The target was the TR mART core domain of the NAD(+)--arginine ADP-ribosyltransferase EFV from Enterococcus faecalis.

Target sequence: LDFFGQSDLQDDSDKWVAGLKPEQVNAMKDYTSDAFAKMNKILRNEKYNPREKPYLVNIIQNLDDAISKFKLKHDIITYRGVSANEYDAILNGNVFKEFKSTSINKKVAEDFLNFTSANKDGRVVKFLIPKGTQGAYIGTNSSMKKESEFLLNRNLKYTVEIVDNILEVTILG

Starting minibinder sequence: GGYYELTQNGNTLTVKLVNLDPEIEKKLIEKFIEKNSDEFSDKIDVKIEKEGDEDFVIITSSEESVEIIRKLMIKALRFTDDAN

Predicted starting complex, target first:
Amino acid sequence: LDFFGQSDLQDDSDKWVAGLKPEQVNAMKDYTSDAFAKMNKILRNEKYNPREKPYLVNIIQNLDDAISKFKLKHDIITYRGVSANEYDAILNGNVFKEFKSTSINKKVAEDFLNFTSANKDGRVVKFLIPKGTQGAYIGTNSSMKKESEFLLNRNLKYTVEIVDNILEVTILG
Amino acid sequence: GGYYELTQNGNTLTVKLVNLDPEIEKKLIEKFIEKNSDEFSDKIDVKIEKEGDEDFVIITSSEESVEIIRKLMIKALRFTDDAN
């Protein structure tokens, strides 16, 4: 796994987007803009506005389908800054019900962790993502340009290990 | 935990603070804006406003700059999304 593969990931991302239906592209754009939190609350079985449910469920399905079309060719390492609550949830769980935004750039994860005091006592988590995992490199196709995002699909099983005080998450599928 | 709710109306980005200290968040938002200052050239005004029991950080600039700031903040929030 290495950072050097970013240009190959971007090429694969561009081919991937070219093969998506318009509604799938729109779902990816919506998730990488405003929709992520509400979509993931539904997937985690948390409270949501029932008037928004049909819209959000439609985006969830389209994004799931879109990500399923991306073929990850190599093992990669990504990172995510998480709150103390999310850290504990990851440590004590074995499946991600929701989509997970991660970054191939560790510094990006570190910088975003410090953005708000809501992430006080938060940590950066390292993700070990085998080739073939249901995830997609969003890259410059995100609503937010200059993105280094590798987006994990929902319902992924994982294991955890603490190595040198870093929580390492291995995605199983 | 605490979180932000973002609303843009033209030249104004309203950051509603839920369970967060507005003085602390204003300083963090100002640091975030300064760190990303090469993304926009306009002057950015940042103020705390209170409405009843609700606290807000109000960001005012050109509509273009406010939109850039909103997008950068959404990016940061997405990568650190609290499970609630």

All structures and binding effects described here were predicted by computation, not measured in a laboratory.

The first variant combined the binder substitutions I74A and A76W and ranked about level with the starting design, which was retained. Both positions lay in helix 2. I74 had rested against target S33, whereas the smaller alanine met target F36. Tryptophan preserved the contacts of A76 with target F112 and F115, reached target D111 and hydrogen-bonded to target E147. There appeared to be room for a large ring, though the pair brought no net benefit.

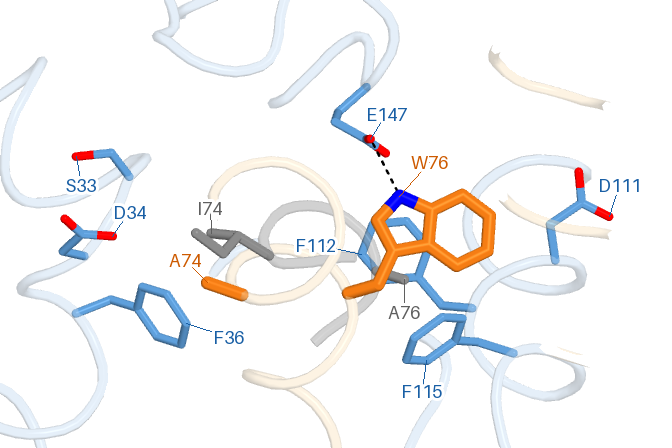
A76W and I74A near target S33, F36, D111, F112, F115 and E147, with old side chains gray, new ones orange and target residues blue. Only one of the repeated predictions is pictured each time, with dashes for its possible hydrogen bonds; the description keeps to bonds found in a majority of the models.

Pairing E25T with A76V gave a variant that ranked lower than the start. In helix 1, binder E25 had hydrogen-bonded to target T116 and S117, including the backbone of S117. The variant could not be placed reliably on the target, so its contacts were unknown. Threonine may have been too short to keep those bonds, but the branched valine, a poorer helix former than alanine, could also have contributed.

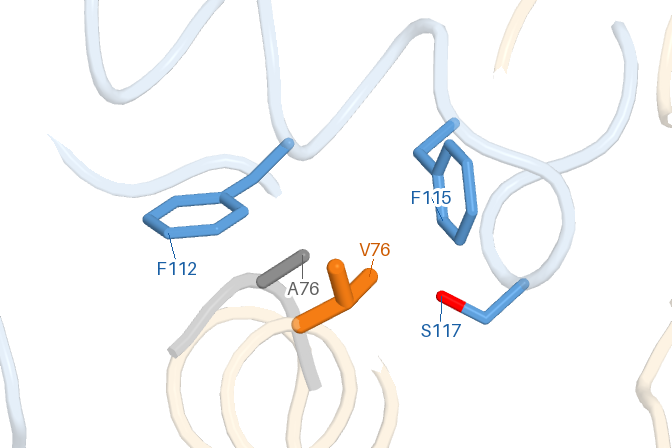
A76V with target F112, F115 and S117.

E25T appeared again alongside N84Y, and this variant also ranked lower. Binder N84, at the end of the chain, had only grazed target K41, R44 and E46. Again no dependable bound structure emerged. The shared substitution cast suspicion on the loss of the long, hydrogen-bonding glutamate, although E25T was never tested alone. The starting design stayed in place.

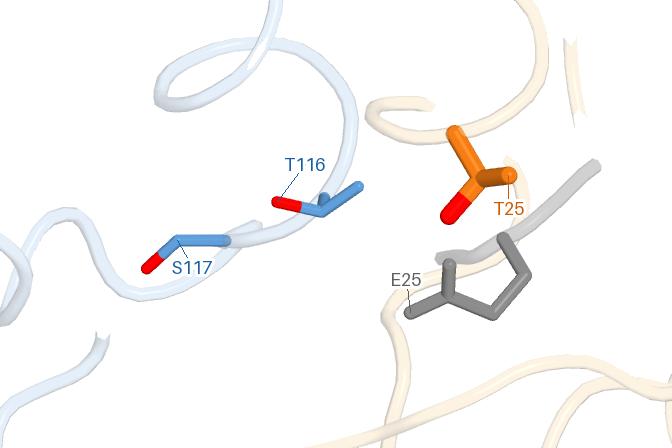
E25T beside target T116 and S117.

With E39Y and T80Y, the ranking was essentially unchanged, and neither was kept. Binder E39 in helix 1 had lacked a stable partner, while its replacement leaned on target K146. In the tail after helix 2, binder T80 had touched target F112 and hydrogen-bonded to target N119. Tyrosine kept that bond, added one to the backbone of target A118 and spread onto target V82 and S83. Broader contact did not translate into better predicted binding.

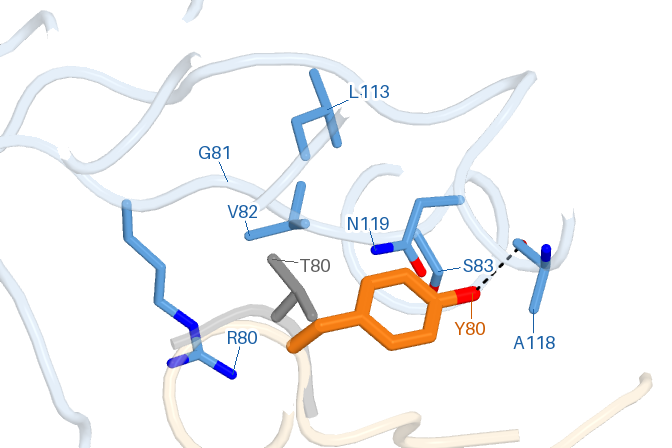
T80Y among target V82, S83, A118 and N119.

The variant carrying K27E and E51V ranked slightly higher and became the best design so far. Neither binder position, 27 in helix 1 or 51 in strand 3, engaged the target consistently before or after. Elsewhere, binder K75 gained a hydrogen bond to the backbone of target K145, and binder T80 settled against target N119. The small benefit may have been indirect, as the substituted residues' own contacts did not explain it.

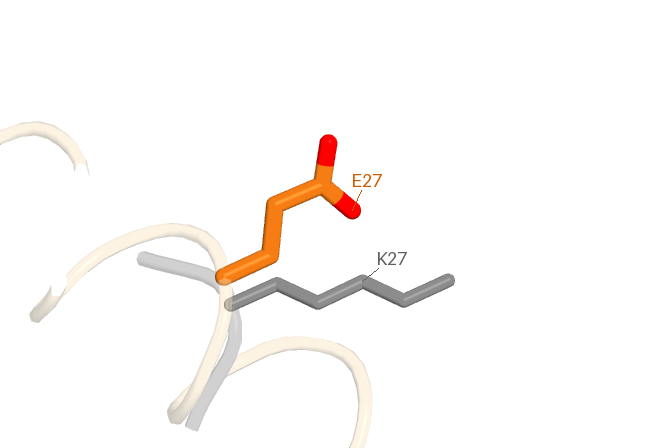
K27E, with no target residue near enough to be drawn.

Adding Q8L and F79H produced a design that ranked higher, and both were carried forward. Position 8 in strand 1 had no lasting target contact with either side chain. Binder F79 in helix 2 had nestled among target S101, T102, S103, F112, E147 and E149. Histidine stayed against S101, F112 and E149, kept the bond from its backbone to target R80 and formed a hydrogen bond with target E147. A polar ring plausibly suited this partly acidic pocket better than a purely hydrophobic one, though its effect was not separated from that of Q8L.

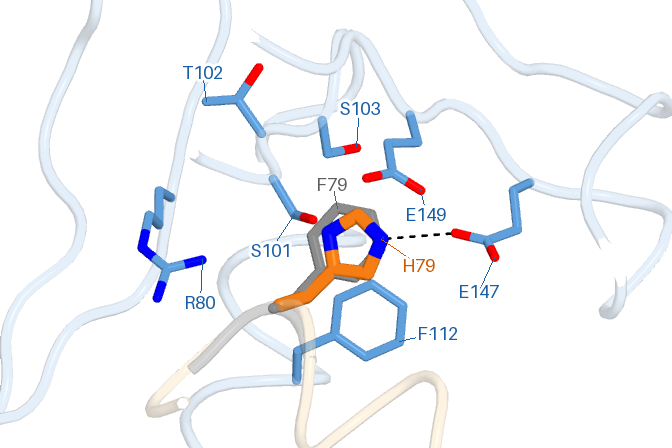
F79H surrounded by target R80, S101, F112, E147 and E149.

G2Y together with T80F ranked far lower than the best design so far and was discarded. Binder position 2, in a loop, merely exchanged a glancing contact with target A118 for one with target K120. Phenylalanine at position 80 lay against target G81, V82, S83, L113, T116 and S117, but gave up threonine's contact with target F112 and its hydrogen bond to target N119. Binder E25 also lost its bond to target T116. Since tyrosine had been tolerated at position 80, the missing polar group was a likelier cause than bulk, with a role for G2Y still possible.

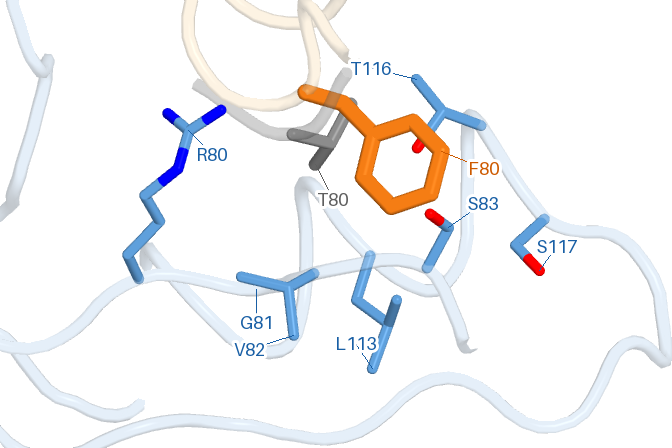
T80F with target G81, V82, S83, L113, T116 and S117.

A variant with L28K and D81G ranked lower and was set aside. Binder L28 in helix 1 had sat against target T116 and S117, whereas lysine only skimmed target N114, F115 and T116. Binder L20 lost its contact with target A118, and binder E25 its bond to target T116. Tail position 81 made marginal contact as either aspartate or glycine. A charge in place of leucine may have unsettled this edge of the interface, and glycine may have loosened the tail.

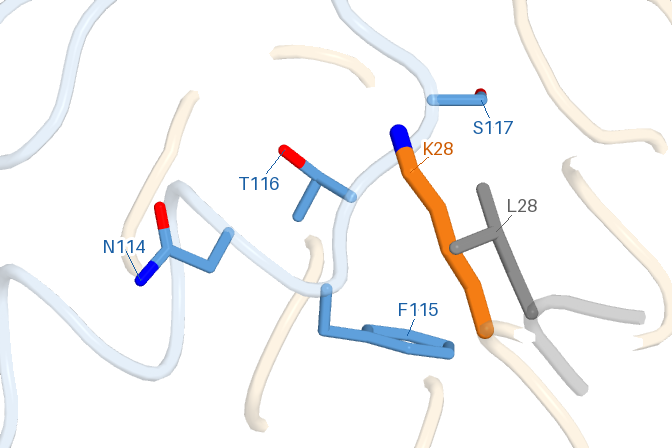
L28K facing target N114, F115, T116 and S117.

The substitutions I74R and T80N left the ranking about where it was and were not adopted. Binder I74 had contacted target S33 and F36. Arginine stayed on F36 and formed a salt bridge with target D34, also bonding to its backbone. Asparagine at position 80 bonded to the backbone of target F112 and preserved the hydrogen bond to target N119, consistent with that site accepting polar side chains of different sizes.

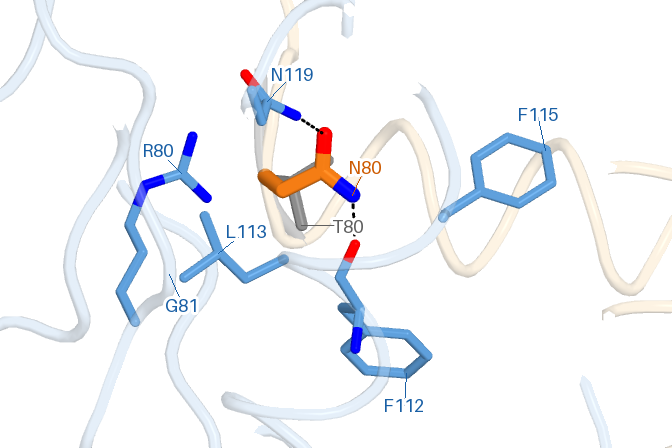
T80N near target R80, F112, L113 and N119.

When Y4I and D82A were introduced, the variant ranked higher and became the best design so far. In strand 1, binder Y4 had covered target F115 and T116, and isoleucine retained only F115. In the tail, binder D82 had touched target F36, hydrogen-bonded to target N40 and formed a salt bridge with target R44, but it also lay near the negative charge of target E86. Alanine surrendered these interactions and only brushed target T116, A118 and N119, while binder H79 gained contact with target T102 and binder I74 with target M144. Relief of repulsion or a repositioned tail might have helped, but neither substitution could be credited alone.

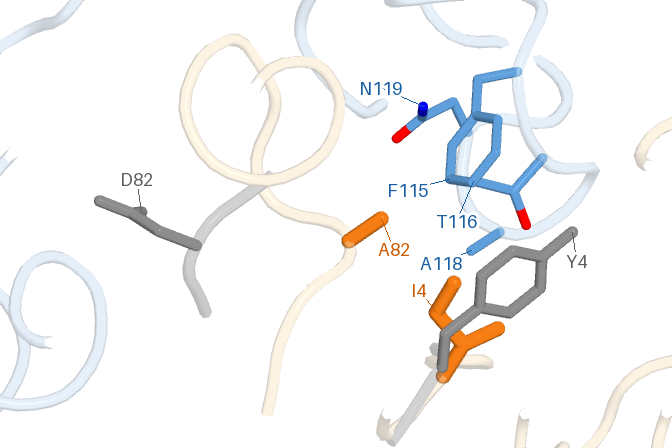
D82A and Y4I with target F115, T116, A118 and N119, the old binder laid onto the new pose.

I44V with M73F ranked on a par with that design, which remained the best so far. Binder loop position 44 had no persistent target partner in either form. In helix 2, phenylalanine met target F115 as methionine had, suggesting that either hydrophobic side chain could serve.

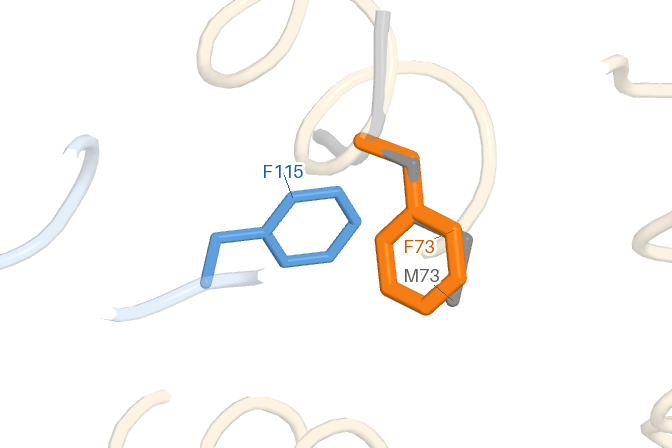
M73F next to target F115.

Combining F32L with M73F likewise made no appreciable difference to the ranking, and the pair was dropped. Binder position 32 in helix 1 and position 73 both still touched target F115, although binder I4 and L77 lost contact with it. The cluster around this target ring seemed to tolerate some exchange of aromatic and aliphatic groups.

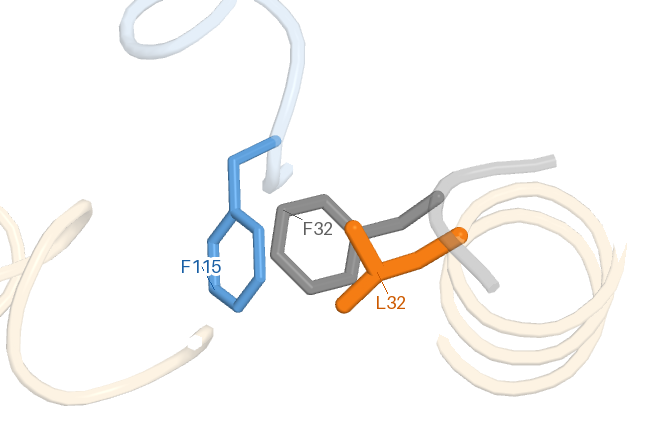
F32L next to target F115.

The variant bearing L28K and M73K ranked far lower and was not retained. Binder K28 kept leucine's contacts with target T116 and S117, reached target F115 and bonded to the backbone of target N114. Binder K73 lay on F115 as methionine had. Meanwhile, binder K35 lost its salt bridge with target D111, and binder K75 its bond to the backbone of target K146. Drawing charged groups out of water into a hydrophobic cluster probably carried a cost, which would fit the decline of both variants containing L28K.

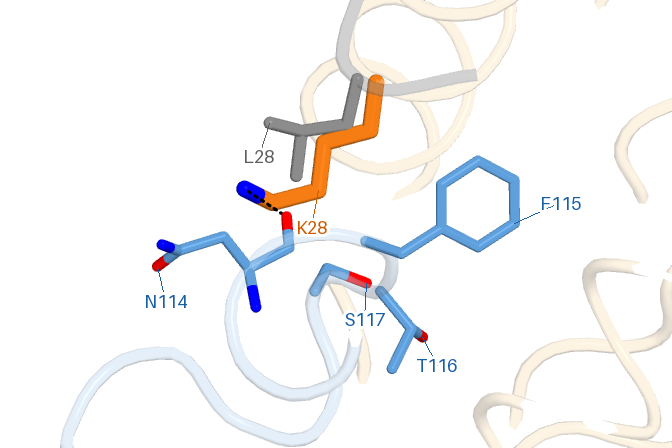
L28K alongside target N114, F115, T116 and S117.

Substituting H79I and D81E moved the design lower in the ranking, so neither was kept. Isoleucine remained against target S101, T102 and F112, and its backbone bonded to target R80 and G81, but it lost histidine's hydrogen bond to target E147 and contact with target E149. Binder D81 had hydrogen-bonded to target S83. Glutamate instead formed salt bridges with target R44 and R80, still close to the like charge of target E86. Leaving the pocket's acidic side unengaged may have outweighed these gains, though the tail substitution could have shared the blame.

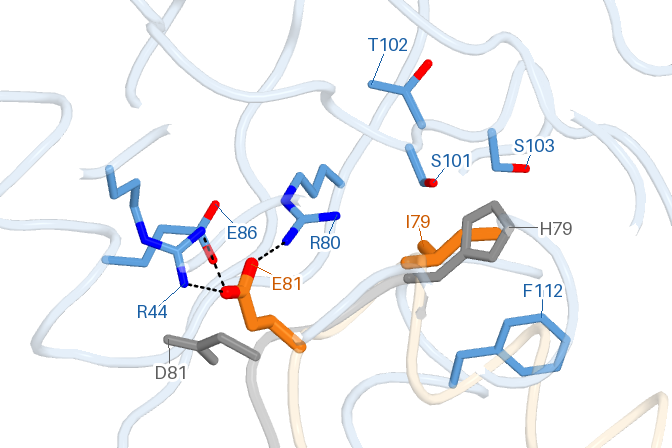
H79I and D81E with target R44, R80, E86, S101, T102 and F112.

F32K and A76Y together ranked about the same as the best design so far and did not replace it. Lysine kept phenylalanine's contact with target F115 and added a salt bridge to target D111. Tyrosine kept alanine's contacts with target F112 and F115 and hydrogen-bonded to D111. Unlike the lysines at binder positions 28 and 73, K32 found a countercharge, which may explain why it was tolerated.

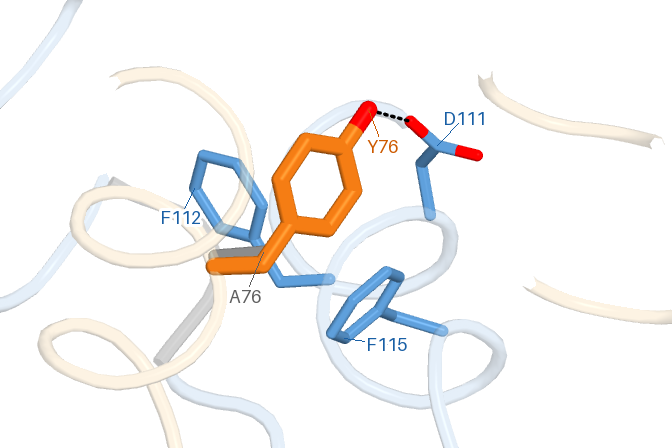
A76Y beside target D111, F112 and F115.

The best design overall carried Y4I, Q8L, K27E, E51V, F79H and D82A. It ranked far higher than the start, and its interface was predicted with moderate confidence.

Final sequence: GGYIELTLNGNTLTVKLVNLDPEIEKELIEKFIEKNSDEFSDKIDVKIEKVGDEDFVIITSSEESVEIIRKLMIKALRHTDAAN

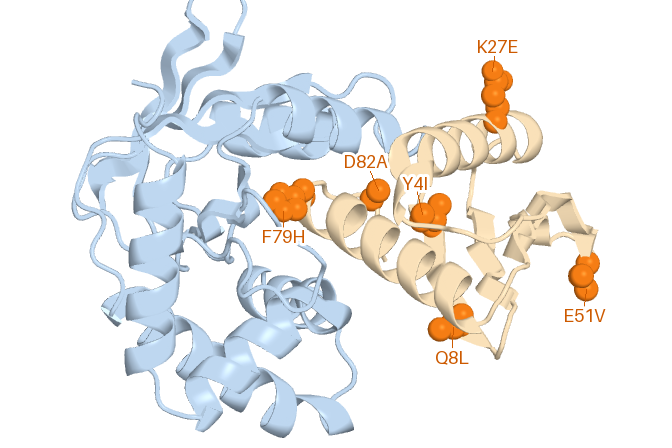
The whole final complex, with the target pale blue, the binder pale orange and side chains that differ from the start as orange spheres.

The predictions favored a binder that surrounded target F115 with hydrophobic side chains, supplied by I4, F32, M73, A76 and L77, with binder L28 on neighboring target T116 and S117. Position 76 accepted large rings without evident gain. Polar interactions flanked this cluster: binder E25 bonded to target T116 and S117, binder K35 paired with target D111, and binder R70 with target D34. The acidic target residues E147 and E149 received binder R78 and H79, where a hydrogen-bonding ring appeared preferable. The roles of K35, R70 and R78 rested on modelled contacts alone, as they were never varied.

In the tail, the predictions favored a side chain with a polar group at position 80 and, in company with Y4I, alanine over aspartate at position 82. With the caution that every substitution came in a pair, they argued against shortening E25 to threonine, placing lysine at 28 or 73, or using isoleucine at 79 or phenylalanine at 80. Additional contacts alone were no assurance of stronger predicted binding.